User: What surface does this nanobody cover on its target, a TusA family sulfurtransferase from Acetobacteraceae?

Target: MLKSMSDQPDQQLDIRSETCPMTFVRTRLKLDRMAKGELLEVLYAGEEPARNLPKTATEQGHAVILHEEGRLIIRKG

Starting nanobody: DVQLVESGGGLVQPGGSLRLSCAASGRTFSIIFMGWFRQAPGKEREFIGAIDWSGSTTYYALSEYGRFTISRDNSKNTLYLQMNSLRPEDTAVYYCAAIYLEDEETEELKMYWGQGTLVTVSS

The two are predicted to dock like this:
């Protein structure tokens, strides 16, 4: 199995113990401080962040590279 | 510290509208988000929605049905909640909240709460 040089995130944010609004507040804060092109891995729990985090990241100009249950990878735009 | 004062609550008939206001004072330049919550009798406090400091991005709870609109006047540090088509189940104390970055190095966030304003929807 080949490993990609880009398969590890540059930053990680664990919000599995957070609830709205802290889920999106912490995600936005982390992204605001990242350089364009950096990858953020977000670990989350529940339906609200699963729906809202990809949507708000895209609206803010970032790209959702991976979305699986409980896990997002977002590229800073 | 930040102080938040809600206003605009009151008694309204079903189908009516109200606009709630929340004035922020004190160390407001550190605010990064503001939002609205409500607490109905016998229930836990429920998130309604929030808006970022720039005012361009709003976030609404999944249970929100499009009857409520959040907006912010950054020049006056005032947050608004426009509520339309009110129903008896909207009866609650409505709270304003502010989130600000307390420590940039640790990324510690703090949430400040207003005193609440009562909205009663009754025929």
């Amino acid at each position: 199995m080949l490993k990609s040089m880009s398969d590890q995130p540059d930053q990680q944010l664990d919000i599995r113990s957070e609830t709205c609004p802290m889920t999106f507040v912490r995600t936005r804060l982390k992204l605001d401080r990242m350089a364009k092109g950096e990858l953020l891995e977000v670990l989350y729990a529940g339906e609200e962040p699963a729906r809202n985090l990809p949507k708000t990241a895209t609206e803010q100009g970032h790209a959702v590279i991976l979305h699986e249950e409980g896990r997002l990878i977002i590229r800073k735009g | 510290d930040v102080q938040l004062v809600e206003s605009g609550g009151g008694l309204v008939q079903p189908g009516g509208s109200l606009r709630l206001s929340c004035a922020a004072s004190g160390r407001t330049f550190s605010i990064i988000f503001m939002g609205w919550f409500r607490q109905a009798p016998g229930k836990e406090r429920e998130f309604i929605g929030a808006i970022d400091w720039s005012g361009s991005t709003t976030y609404y709870a999944l249970s929100e049905y499009g009857r409520f609109t959040i907006s912010r006047d950054n020049s006056k540090n005032t947050l608004y909640l426009q509520m339309n088509s009110l129903r008896p189940e909207d009866t609650a104390v409505y709270y304003c909240a502010a989130i600000y970055l307390e420590d940039e190095e640790t990324e510690e966030l703090k949430m400040y709460w207003g005193q609440g304003t009562l909205v009663t929807v009754s025929s």

Expert: It covers a mostly helical face, where the target's hydrophobic P21, M22, F24 and V25 are bordered by polar residues such as R28, R33, E48 and Q60. Every structure and effect on binding described here is computed, not measured. Numbering runs sequentially along each chain and follows no antibody scheme.

User: What does T57E/I99V/E107Q/L109E do to the nanobody?

Expert: Binder T57 grazes target Q60, I99 and L109 lie against M22 and its neighbours, and E107 forms a salt bridge with R33. The mutant is expected to be a far weaker binder. It has no reliable pose, so contacts cannot explain why. The starting design remains the parent, the best so far, on which each mutant is built.

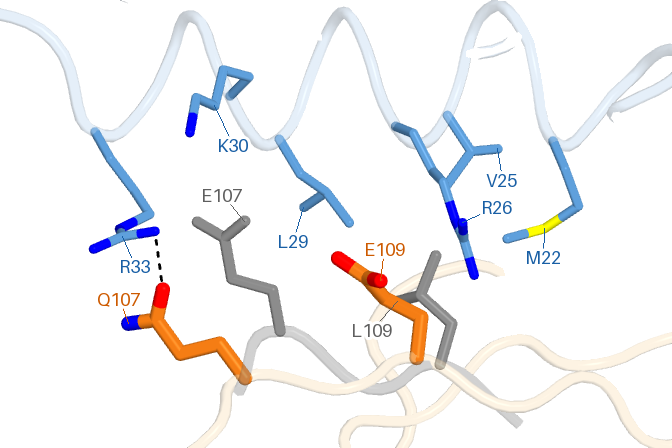
L109E and E107Q beside target M22, R26 and R33, with old side chains gray, new ones orange and target residues blue. Here and below, any dashes link polar atoms that lie close in one sampled model; the text counts only contacts that most of the models share.

User: What about I31R?

Expert: I31, in CDR1, has no steady contact with the target. The mutation is predicted to improve binding and is kept. Arginine only brushes target L29, D32 and R33, but binder F33 gains packing on L29, and D52 and W53 on R28, so the benefit may be indirect.

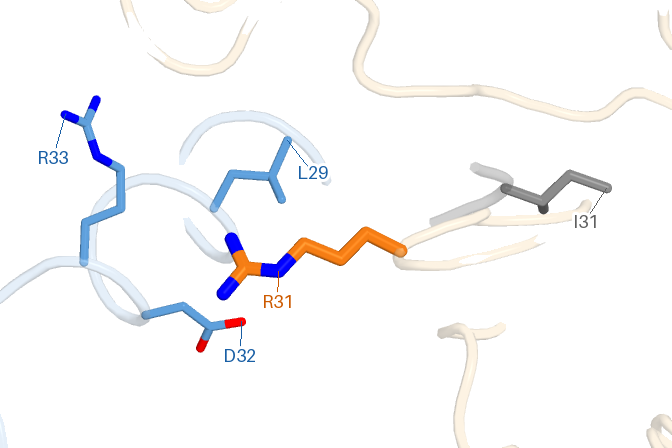
I31R near target L29, D32 and R33, with the old binder laid onto the new pose.

User: And R31E/I99W/L101K/E107D?

Expert: Binder R31 and L101 graze target L29, I99 touches M22 and V25, and E107 bonds to R26, K30 and R33. This set is predicted to impair binding and is dropped. E31 has no steady partner, D107 retains only R33, and K101 sits near that same arginine. Lost bonds and repulsion may both contribute.

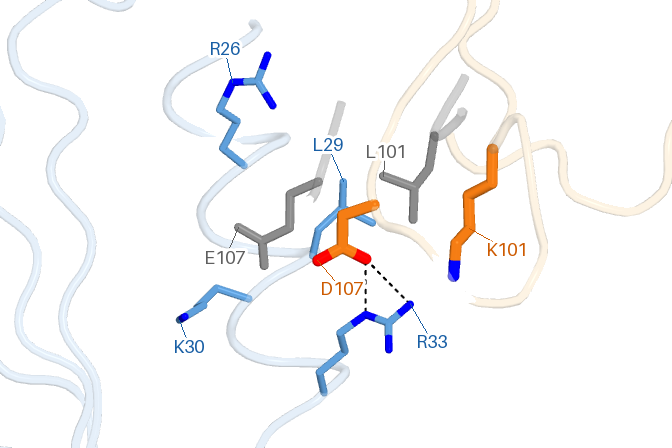
E107D and L101K with target R26, L29, K30 and R33.

User: How does T57S fare?

Expert: T57, in CDR2, now rests against target F24, T56 and Q60. The mutant is expected to be a far stronger binder and becomes the parent. Serine hydrogen-bonds to target E59 and Q60, while binder T58 gains a bond to K55 and R31 a salt bridge to D32. Removing a methyl group plausibly lets the loop settle closer.

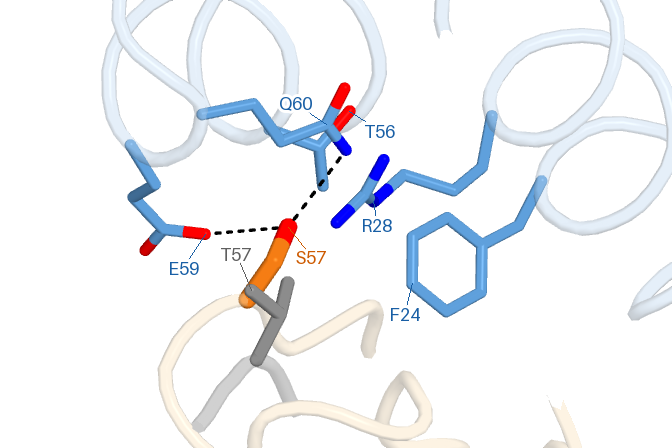
T57S among target F24, T56, E59 and Q60.

User: What happens with I51V/D52E/S57Y/Y59N?

Expert: Binder I51 skims target F24, D52 pairs with R28, S57 bonds to E59 and Q60, and Y59 bonds to T23 and packs broadly from F24 to T56. The combination is predicted to be severely damaging, so the parent stays. The pose shifts, and although E52 keeps the salt bridge, the other mutated positions lose steady contact. That disengagement is the likely cause.

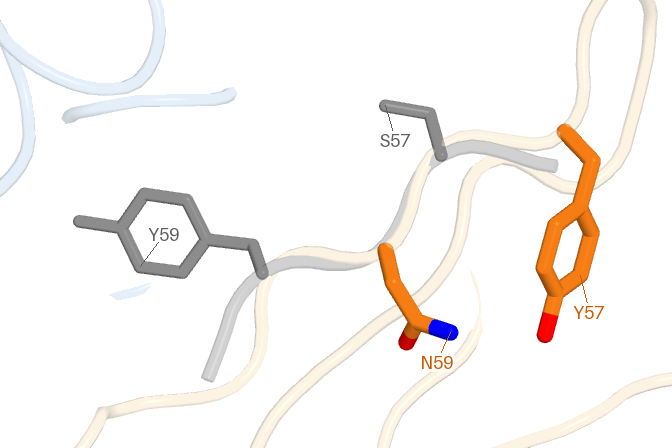
Y59N and S57Y, with the old binder superimposed on the new pose.

User: And F33V/D52Y/W53D/T58W?

Expert: Binder F33, D52 and W53 surround target R28, with F33 also covering F24, V25 and L29, while T58 bonds to K55 and E59. A far weaker binder is expected, and it is discarded. V33 reaches only V25, Y52 packs without a salt bridge, D53 disengages and W58 loses the hydrogen bonds. Any of these could contribute.

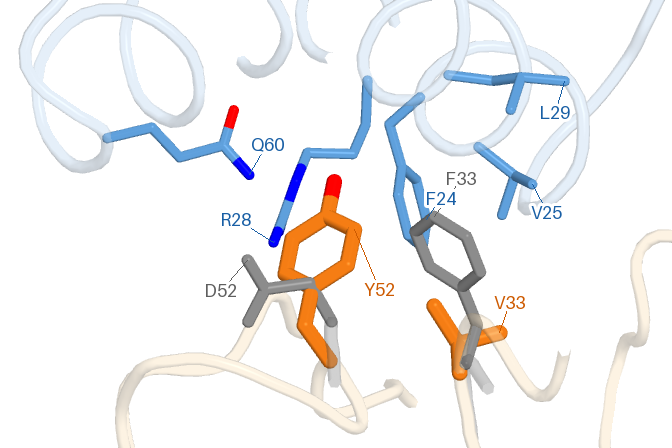
D52Y and F33V beside target F24, V25, R28 and L29.

User: What about S54D/Y100V/E102I/D103N?

Expert: Binder S54 lightly touches target R28, and the three CDR3 residues have no steady partners. The set is predicted to be advantageous, and all four mutations carry forward. D54 adds a salt bridge to R28 while the others stay out of contact. That bridge is the likeliest reason, though no mutant isolates it.

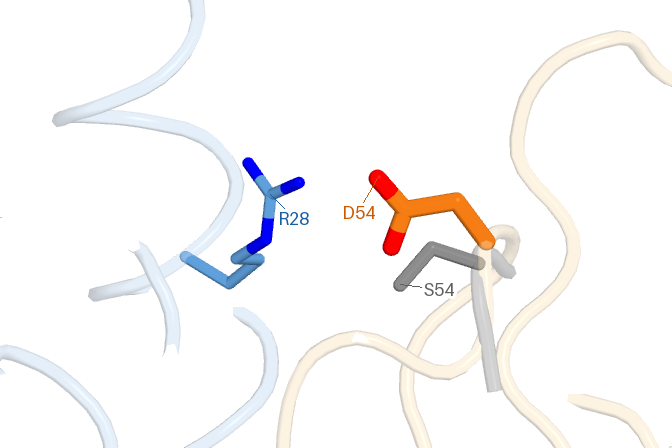
S54D next to target R28.

User: How does R31H/A50F/S56K/I99L compare?

Expert: Binder R31 pairs with target D32, A50 touches F24, S56 skims R28, E59 and Q60, and I99 covers P21, M22 and V25. These mutations are predicted to be tolerated, without gain, so the parent stays. H31 hydrogen-bonds to D32, F50 reaches P21 as well as F24, K56 remains peripheral and L99 keeps only V25. Gains and losses may cancel.

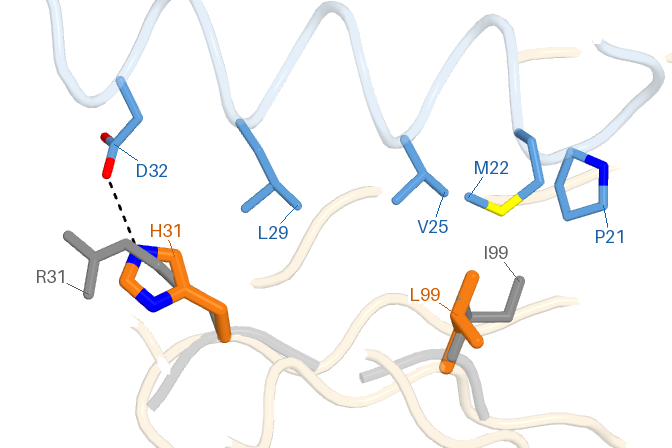
I99L and R31H with target P21, M22, V25, L29 and D32.

User: And D54E?

Expert: Binder D54 pairs with target R28. Predicted binding is about the same, and aspartate stays. Glutamate makes the same bridge, suggesting that charge matters more than length here.

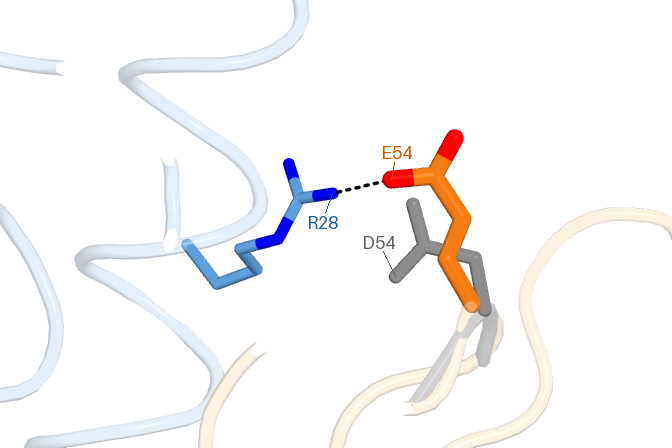
D54E beside target R28.

User: What does S56M do?

Expert: Binder S56 only skims target R28, E59 and Q60. Methionine is predicted to be neutral and is not adopted. It lies against Q60, but covering a polar side chain probably offers little.

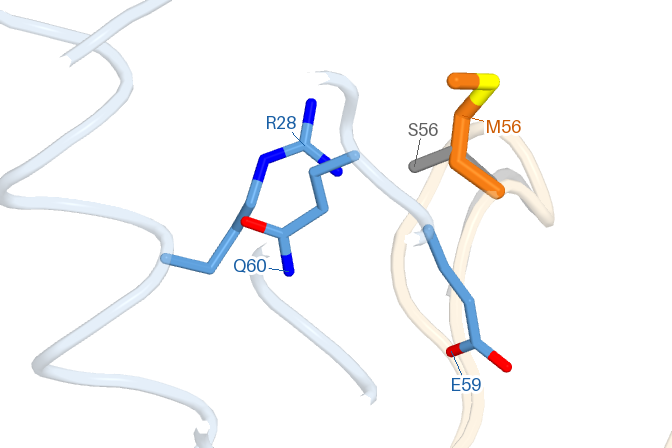
S56M near target R28, E59 and Q60.

User: And L109V?

Expert: L109, in CDR3, rests on target M22, V25 and R26. Little change in binding is expected, so leucine stays. Valine touches only M22, which suggests the wider packing is dispensable.

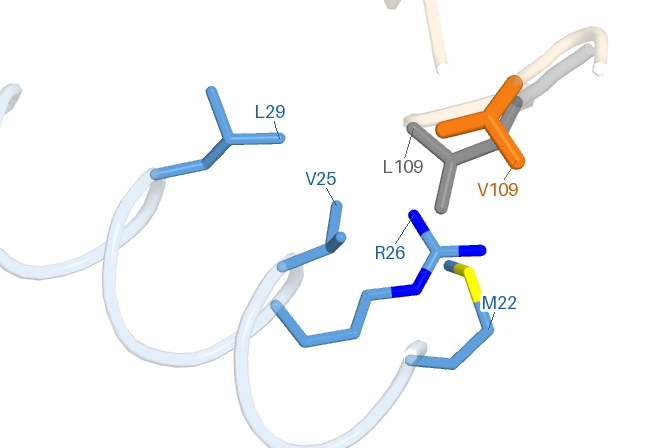
L109V with target M22, V25, R26 and L29.

User: What about Y59L?

Expert: Binder Y59 hydrogen-bonds to target T23 and E48 and nestles among F24, N52, L53 and T56. Leucine is predicted to impair binding greatly and is rejected. It touches P21, F24 and N52 but forms neither bond, and binder T58 loses a bond to K55. The site seems to need a long aromatic side chain with a polar tip.

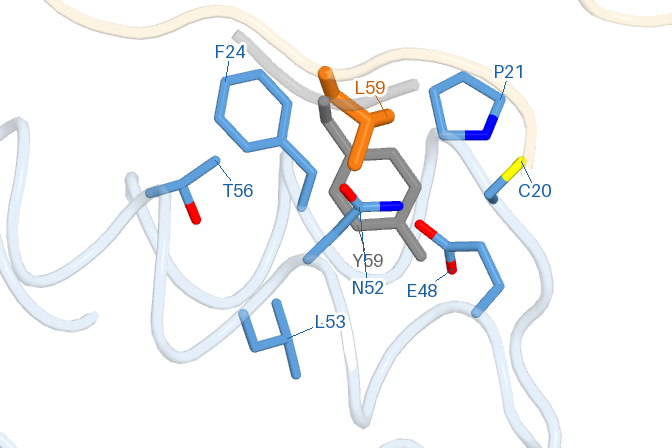
Y59L among target P21, F24, E48, N52, L53 and T56.

User: How does W53D fare alone?

Expert: Binder W53 lies across target R28, L29 and D32. Aspartate is predicted to be tolerated, and the parent is unchanged. It just grazes R28, while binder S56 gains a hydrogen bond to that arginine, perhaps compensating. W53D alone therefore seems not to explain the result for F33V/D52Y/W53D/T58W.

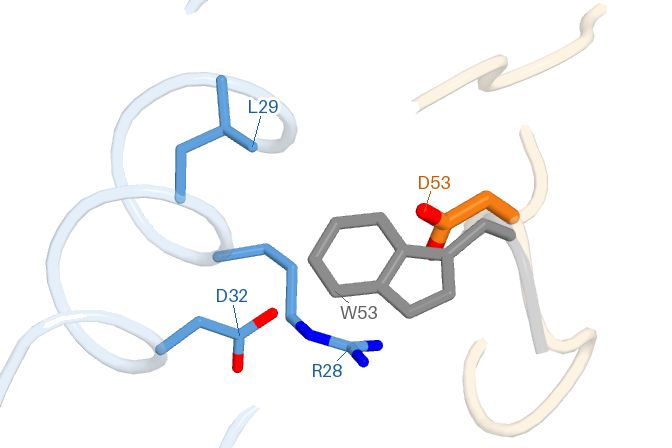
W53D beside target R28, L29 and D32.

User: And the reversion R31I?

Expert: Binder R31 forms a salt bridge with target D32. The revertant is expected to be a far weaker binder, so arginine stays. Isoleucine finds no steady partner, binder F33 loses L29, and A50 and D52 lose F24. The bridge probably helps seat the neighbouring residues too.

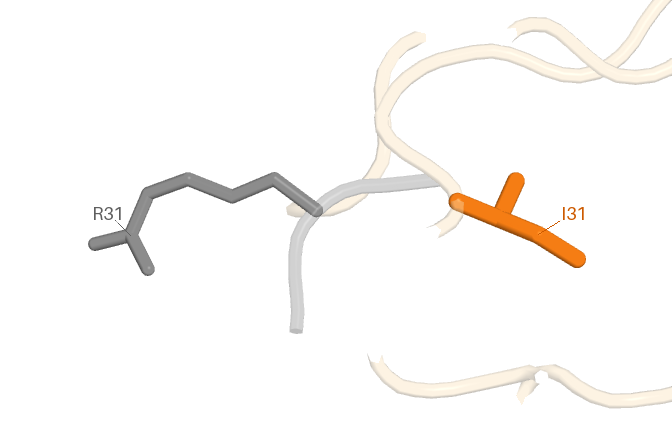
R31I, with the old binder overlaid on the new pose.

User: What happens with R31V/S57T/V100T/N103D?

Expert: Binder R31 pairs with target D32 and S57 bonds to Q60, while V100 and N103 have no steady contacts. The set is predicted to be highly damaging and is dropped. V31 disengages and T57 merely brushes R28 and Q60. The single mutants at 31 and 57 suggest both losses matter.

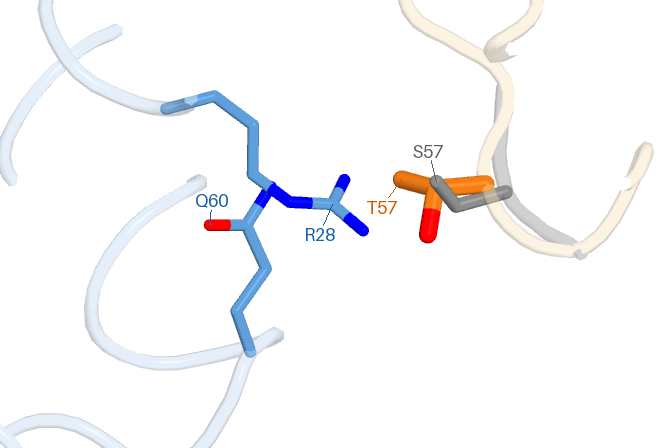
S57T near target R28 and Q60, with the old binder laid onto the new pose.

User: What about L109W?

Expert: Binder L109 covers target M22, V25 and R26. Tryptophan is predicted to leave binding about level and is not kept. It trades R26 for L29, which binder F33 and W53 then lose, so packing seems merely redistributed.

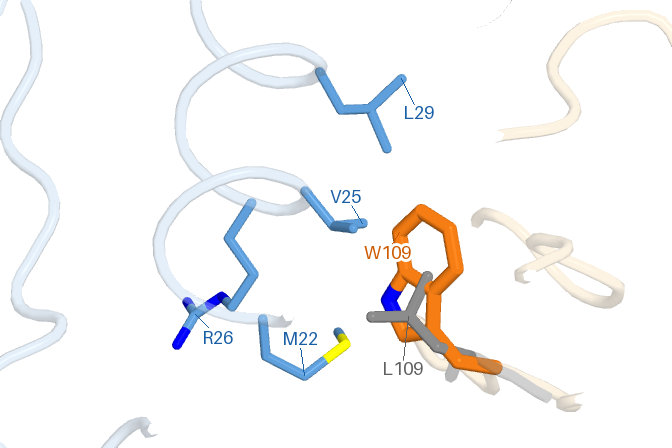
L109W with target M22, V25, R26 and L29.

User: And F33R?

Expert: Binder F33 sits on target F24, V25, R28 and L29. Arginine is predicted to impair binding sharply, so phenylalanine stays. Despite a new salt bridge to D32, it packs only against V25 and lies close to the positive R28. Lost hydrophobic cover and repulsion probably outweigh the bridge.

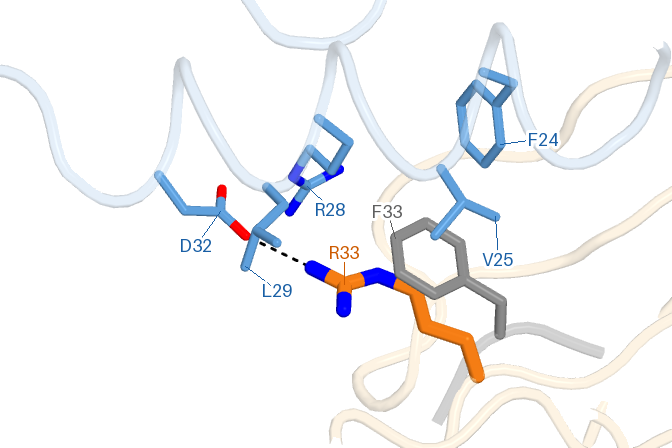
F33R among target F24, V25, R28, L29 and D32.

User: Which design is best overall?

Expert: The one carrying I31R/S54D/T57S/Y100V/E102I/D103N, which is expected to be a far stronger binder than the start and has a confidently predicted interface.

Final nanobody: DVQLVESGGGLVQPGGSLRLSCAASGRTFSRIFMGWFRQAPGKEREFIGAIDWDGSSTYYALSEYGRFTISRDNSKNTLYLQMNSLRPEDTAVYYCAAIVLINEETEELKMYWGQGTLVTVSS

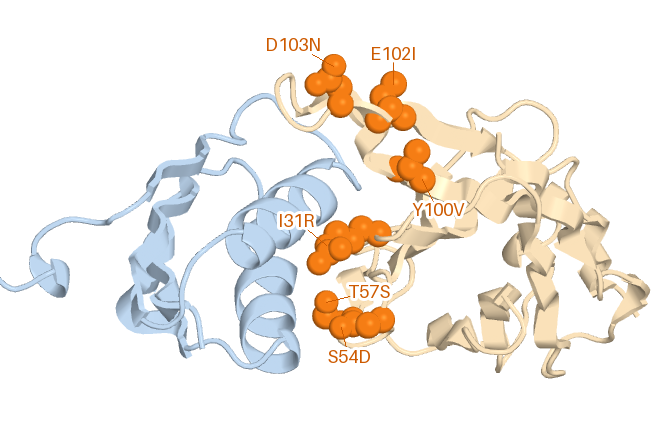
The final complex, with the target pale blue, the binder pale orange and side chains that differ from the start as orange spheres.

User: What does this target want from a binder?

Expert: The predictions favor aromatic cover around target F24, from binder F33 and Y59, with the tyrosine also supplying hydrogen bonds. Around that core they favor matched polar partners: arginine at 31 for target D32, a small serine at 57 for Q60 and, less certainly, acidic residues at 52 and 54 for R28. Binder I99 on the hydrophobic patch, T58 at K55 and E107 at R33 also make contact, but change only in combinations, so their individual worth is unknown.

Binder positions 53, 56 and 109 are predicted to tolerate the single substitutions tried, which at 109 are both hydrophobic. The predictions argue against an aliphatic residue at 31, arginine at 33, threonine at 57 and leucine at 59.